Q: A tryptophan sits at one edge of this site, beside a helical surface rich in aspartates. What are we looking at?

The target is a nucleotidyltransferase domain-containing protein from Chitiniphilus, possibly just one domain of it: MSMEISNTWRRNELKVKLESLSDRGYQERVWVEGIMPHGVVHDDFDLAVHFIFDDTDLADDIQSCIGEFLFNQYEVDCVALVVKSIDVVFDRYGINRSDGFYIKTPEWDDVVFYAGKALSKLNELDEK

The starting design is a 69-residue minibinder: VTFEEVAERIADEAETEEEFYRRYQELRRRVAAALAGMSAEERDQAYRRRRYAERGLFRRLLKRRGFRQ

Computed backbone of the complex, before any changes:
């Protein structure tokens, strides 16, 4: 029997955050220009930060997320790189910059890249 | 009425963790939308201060409430 997760809604929320983090066009349009998608009151980088660092154990104990909303170590390894890439940005520039500032830094390339890889991995495993 | 007081009410009223999370996110989004009319500098300052003030609040309320399947 395949491993199952206990928290499908939290997994779906992770995928939404990874999608926004991997999409530069969305970041420019929504986070910087403030043009919200239809039916969305507000979105920004801060909501992804809260999800990763405040609302879940992804930053503090990502191994504990296996069985809850991550399937296995492959997903952990992918998502951990997203968390680390964001940490690198904050370590270099601090946590008090605008969204437009962060997305223009060279280090943001890694955030976009690893978020896309992690999203692909989660989608791949969900399709099985 | 403070952000924390509203969040505490949401935790008390919610019947599931998912409901608590969704209502907590709605609170965050409404506060952020209300700040959208400020200058970028004013908005960023308000966001940064609020970020620090609510650090860990969601998880503390979640643990205190103790939702079960």
């Amino acid at each position: 029997m395949s491993m199952e997760i206990s928290n499908t809604w939290r997994r779906n929320e992770l995928k939404v955050k990874l999608e926004s983090l991997s999409d530069r066009g969305y970041q420019e349009r929504v986070w910087v220009e403030g043009i919200m998608p239809h039916g969305v009151v507000h979105d920004d980088f801060d909501l992804a930060v809260h999800f990763i660092f405040d609302d879940t154990d992804l930053a503090d104990d990502i191994q504990s997320c296996i069985g809850e909303f991550l399937f296995n170590q492959y997903e952990v390894d992918c998502v951990a790189l997203v968390v680390k890439s964001i940490d690198v940005v904050f370590d270099r520039y601090g946590i008090n910059r605008s969204d437009g500032f962060y997305i223009k830094t060279p280090e943001w390339d890694d955030v976009v890249f690893y978020a896309g890889k992690a999203l692909s991995k989660l989608n791949e495993l969900d399709e099985k | 009425v403070t952000f924390e007081e509203v969040a505490e009410r949401i935790a008390d009223e919610a019947e599931t963790e998912e409901e608590f999370y969704r209502r907590y996110q709605e609170l965050r989004r409404r506060v952020a939308a209300a700040l959208a009319g400020m200058s970028a500098e004013e908005r960023d300052q308000a966001y940064r201060r609020r970020r620090y003030a609510e650090r860990g609040l969601f998880r503390r309320l979640l643990k205190r409430r103790g939702f079960r399947q």

A: That tryptophan is the target's W9, and the site also takes in its H42, H50 and D55. All structures and outcomes here come from computation, with nothing measured experimentally. Each design substitutes binder residues in the reference, meaning the best design so far.

Q: In the binder's fourth helix, F58 rests on target D55, while R59 bonds to the nearby backbone and forms salt bridges with target D57 and D60. Is F58I with R59G likely to make the binder stickier?

A: No, likely less sticky, and no reliable pose emerges. Losing the ring or the positive charge could be responsible, and glycine may also loosen the helix.

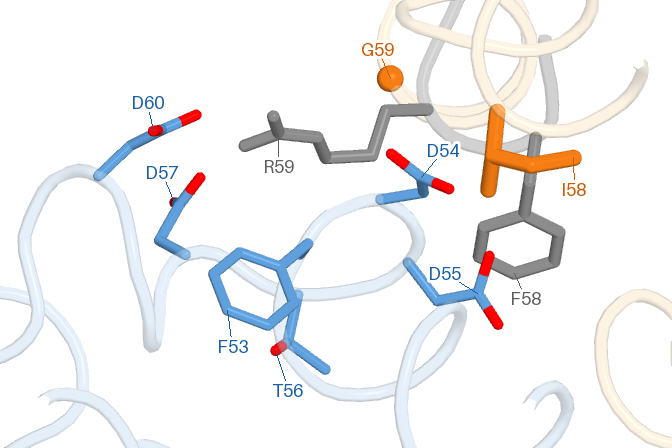
F58I and R59G near target D54, D55, T56, D57 and D60, with old side chains gray, new ones orange and target residues blue. In every panel, a dashed line is a polar contact in that particular model; some don't hold up in repeat predictions, and the text doesn't count them.

Q: Imagine a version with Y21W, Q25L and M38G. In the second helix, Y21 touches target W9 and hydrogen-bonds to target E13, and Q25 bonds to target D55. M38, in a loop, has no lasting contact. How would affinity compare?

A: Lower predicted affinity than the reference, with the binder's placement uncertain. Removing the hydroxyl and amide may cost hydrogen bonds, but no substitution can be singled out.

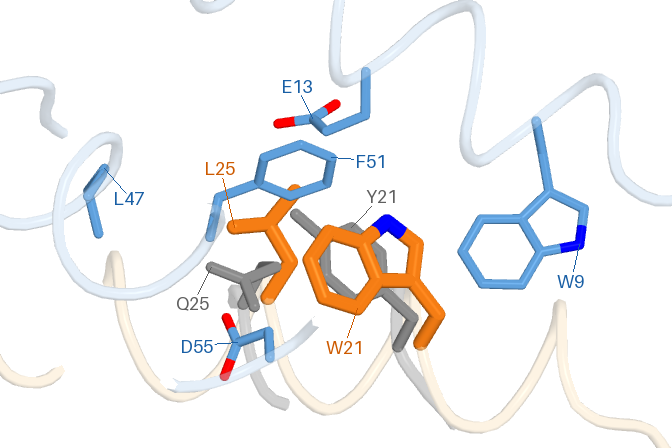
Y21W and Q25L near target W9, E13, L47, F51 and D55.

Q: The binder's R28 lies against target L47 and H50, hydrogen-bonding to H50 and pairing with target D55. Is R28Q expected to enhance or reduce affinity?

A: Expected to reduce it. Glutamine keeps the packing but neither polar link, and the binder's Y21 and Q25 lose their hydrogen bonds too. A positive charge probably matters here.

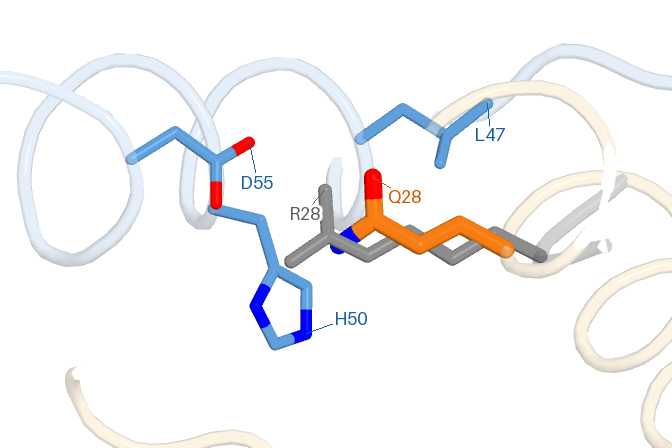
R28Q beside target L47, H50 and D55.

Q: Q25S replaces the glutamine bonded to target D55. R29M replaces an arginine that bonds to target H42's backbone, touches target L47 and sits near the like-charged target K17. Is this variant worse at binding?

A: Yes, it is predicted to be worse. The pose moves, serine makes no lasting contact, and methionine leans on target V41. Serine may be too short, and methionine's side chain cannot donate that backbone hydrogen bond.

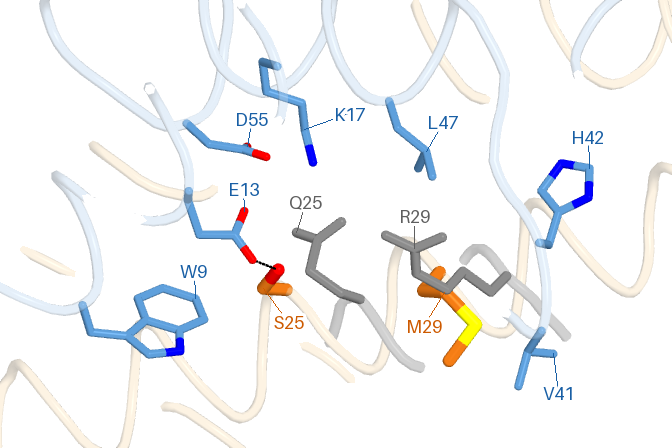
Q25S and R29M near target K17, V41, H42, L47 and D55.

Q: In the third helix, the binder's E54 rests against target H50. Is E54D likely to be harmful?

A: No, likely very beneficial, and it becomes the reference. Aspartate hydrogen-bonds to H50 and the pose shifts, bringing binder R29 to target D43 and binder Y47 to target D46. The shorter side chain may let the whole face seat better.

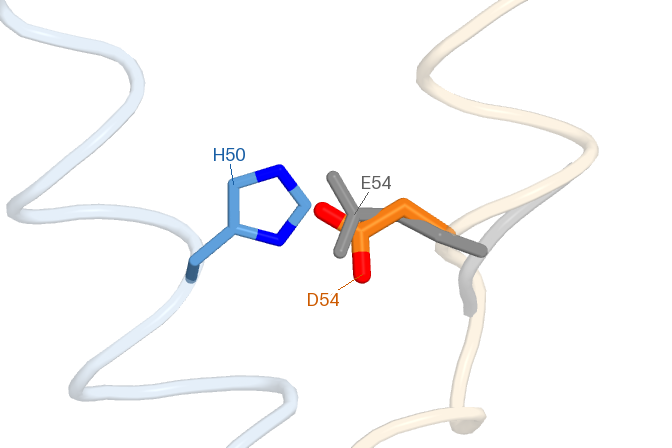
E54D beside target H50.

Q: The binder's Q25 now only grazes target L47 and D55. How's binding affected by Q25R?

A: Very negatively, in the prediction, with no dependable pose. A long, positive side chain may be crowded here or repelled by target K17.

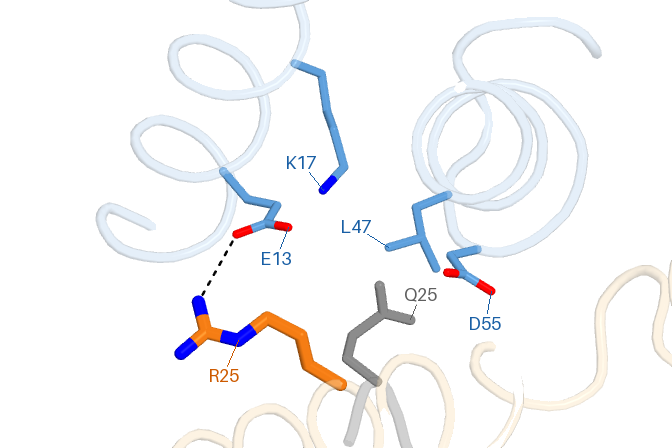
Q25R near target E13, K17, L47 and D55.

Q: The binder's R59 bonds to target T56's backbone and pairs with target D57. Is R59H likely to make it stickier?

A: No, likely much less sticky. Histidine bonds to target D54's backbone instead, the salt bridge disappears, and binder D54 loses its bond to target H50. Short and mostly uncharged, histidine seems ill suited to this acidic patch.

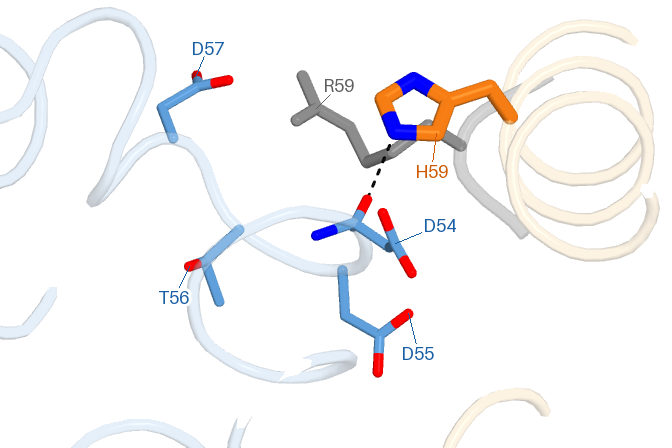
R59H near target D54, D55, T56 and D57.

Q: Imagine R29Q with Y52E. R29 contacts target H42 and L47, pairs with target D43 and remains near target K17, while Y52 has no stable contact. How would affinity compare?

A: Higher predicted affinity, so both are carried forward. Glutamine gives up the salt bridge but keeps the packing and backbone bond at H42, and E52 makes no stable contact. Relieving repulsion from K17 is a plausible reason, though Y52E may contribute.

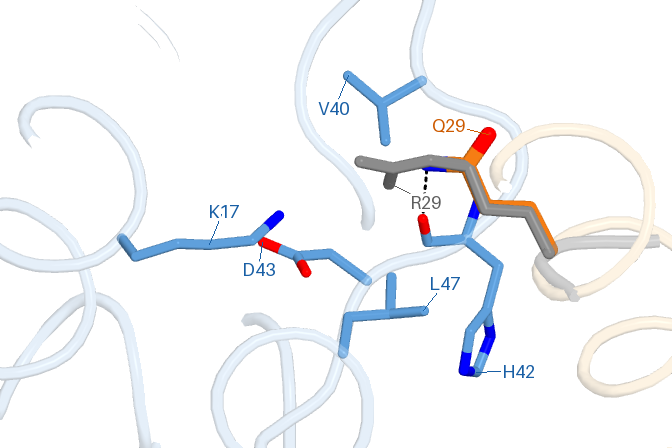
R29Q near target K17, H42, D43 and L47.

Q: The binder's G37 lies in a loop, clear of the target. Is G37A expected to enhance or reduce affinity?

A: Expected to do neither. Alanine is equally out of contact, so the reference stays.

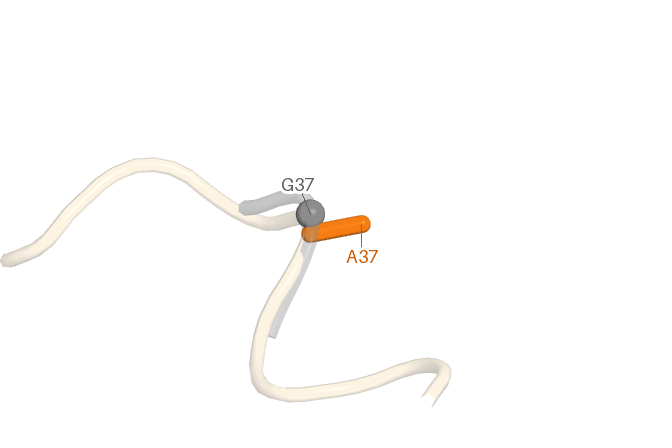
G37A, with no target residue close enough to draw.

Q: Q25 just brushes target E13, K17, L47 and D55. Is the Q25E variant worse at binding?

A: No, it is predicted to be equivalent, and it is not kept. Glutamate pairs with K17 and packs against L47, but its proximity to the negative E13 may cancel the gain.

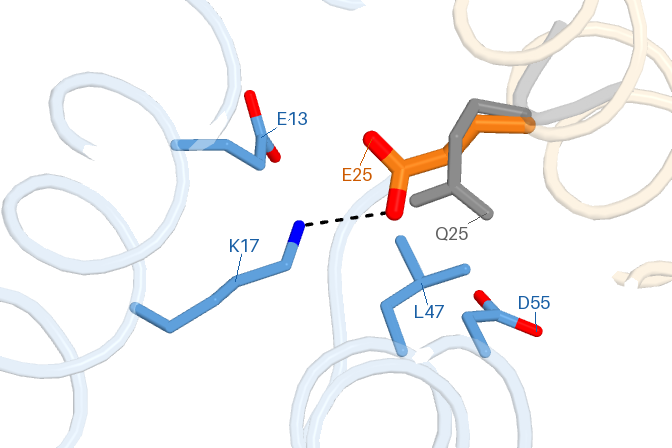
Q25E among target E13, K17, L47 and D55.

Q: F58 still rests on target D55. Is F58L likely to be harmful?

A: Yes, likely very harmful, and the pose becomes uncertain. Leucine is hydrophobic too, which suggests that the ring's size or flat shape is what counts.

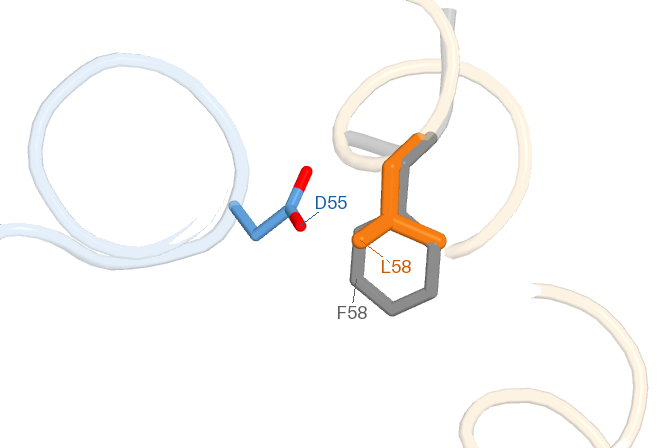
F58L near target D55, with the variant laid onto the earlier design's pose.

Q: How's binding affected by F58Y, at that same contact with target D55?

A: It isn't, really, according to the prediction, and phenylalanine stays. Tyrosine packs on D55 as well, which fits a preference for an aromatic ring.

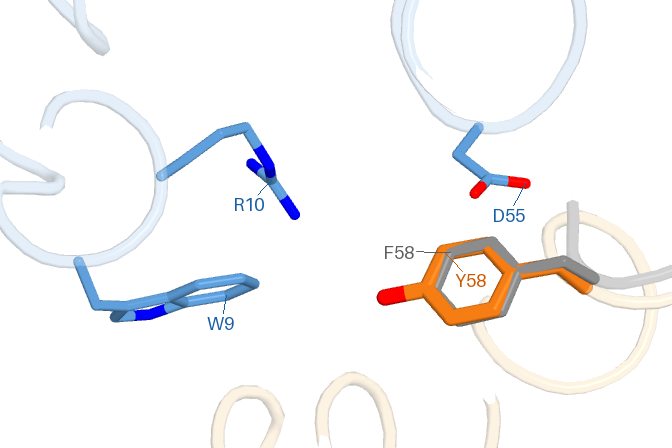
F58Y near target W9, R10 and D55.

Q: The binder's R28 touches target L47 and H50 and pairs with target D55, while its D54 hydrogen-bonds to target H50. Is R28K with D54E likely to make it stickier?

A: No, likely far less sticky. Both new residues keep those contacts, yet binder Q29 lets go of target H42 and binder R50 loses a bond to target H50. The longer acid may undo the earlier improvement in seating, though lysine could share the blame.

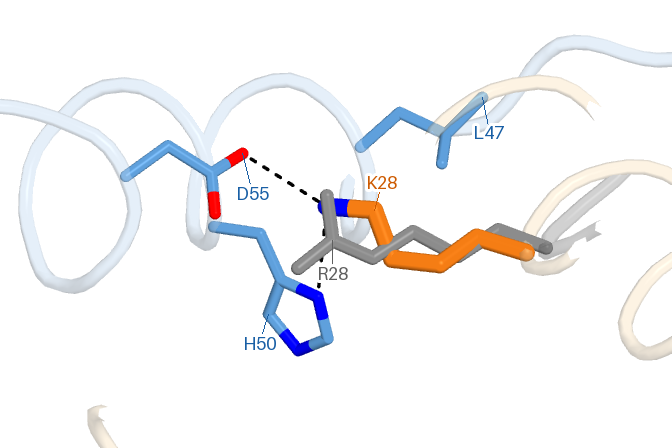
R28K beside target L47, H50 and D55.

Q: Imagine D12R, Q25E and R68L together. D12, in the first helix, and R68, near the binder's end, have no lasting contacts, and Q25 only skims the target. How would affinity compare?

A: Lower predicted affinity than the reference. E25 again pairs with target K17, while R12 and L68 stay out of contact. Q25E alone is neutral, which points toward the other substitutions, but the contacts don't explain the loss.

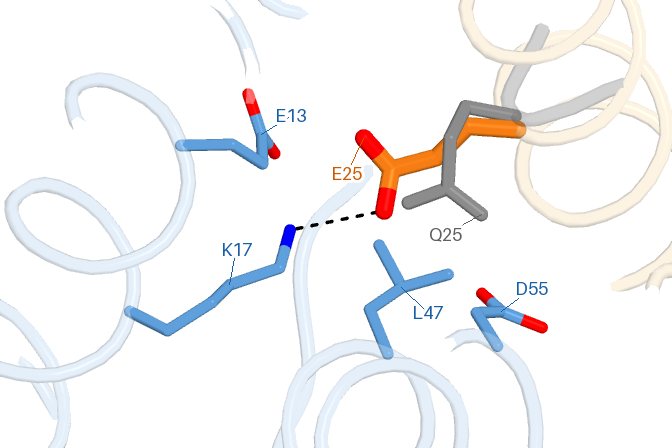
Q25E near target E13, K17, L47 and D55.

Q: Y21 packs against target W9, E13 and F51 and bonds to E13. The binder's R51 pairs with target D46 and bonds to target N96 and the backbone of target I95. Is Y21H with R51Y expected to enhance or reduce affinity?

A: Expected to reduce it greatly. Histidine keeps only W9, and the new tyrosine merely touches I95. Both positions lose their polar links, so either could account for it.

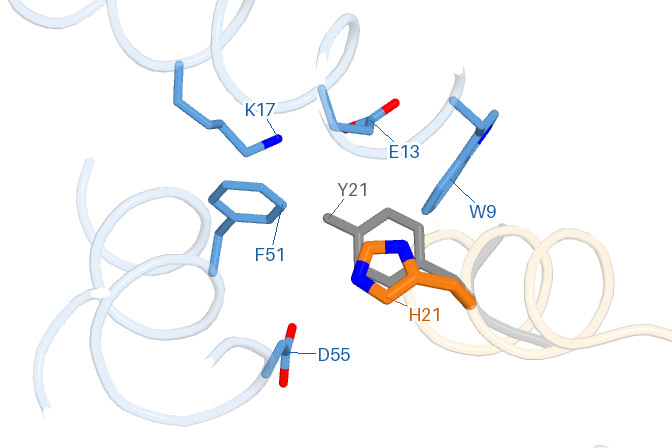
Y21H near target W9, E13 and F51.

Q: Take Q25E, Y47L and R59K. Q25 hardly reaches the target, binder Y47 now has no stable contact, and R59 lies along target D54 and D55, bonds to target T56's backbone and pairs with target D57. Is this variant worse at binding?

A: No, it is predicted to be better, and it becomes the reference. Lysine keeps the T56 bond and pairs with both D57 and D60. E25 pairs with target K17, and binder L47 makes no stable contact. Binder D54 loses its bond to target H50, and binder R51 its bond to target I95. Lysine's fit among the acids may help, but neither R59K nor Y47L is tested alone.

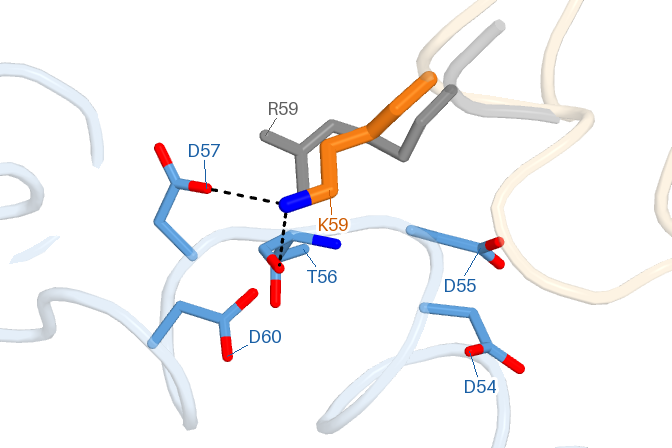
R59K near target D54, D55, T56, D57 and D60.

Q: Which design is best overall?

A: That last one, which carries Q25E, R29Q, Y47L, Y52E, E54D and R59K. It has a confidently modelled interface and is predicted to bind far better than the start.

Its sequence is: VTFEEVAERIADEAETEEEFYRRYEELRQRVAAALAGMSAEERDQALRRRREADRGLFKRLLKRRGFRQ

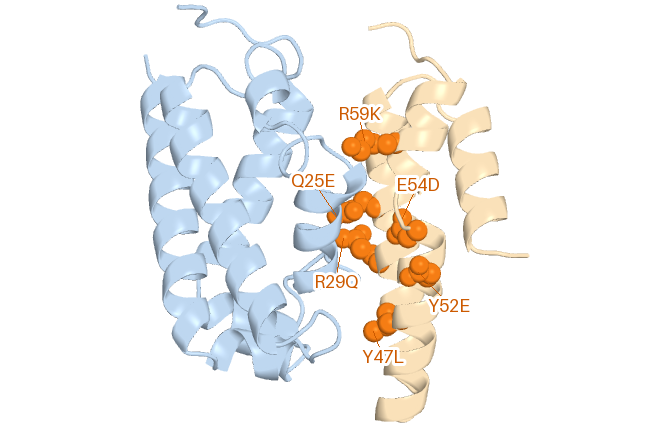
The final complex, with the target pale blue, the binder pale orange and side chains that differ from the start as orange spheres.

Q: What does this target want from a binder?

A: The predictions favor positive side chains facing its aspartates: binder R28 at D55, binder R50 and R51 at D46, and lysine or arginine at position 59 for D57 and D60. They favor aromatic rings too, with tyrosine at 21 against target W9 and E13, and phenylalanine or tyrosine at 58 over target D55.

At binder position 54, a short aspartate against target H50 gives the clearest gain, apparently through fit, since its hydrogen bond is absent from the best design. Glutamine at 29 appears to suit target H42's backbone, and 25 accepts glutamine or glutamate.

The predictions argue against arginine at 25 near target K17, an aliphatic side chain at 58, and giving up the positive charge at 28 or 59.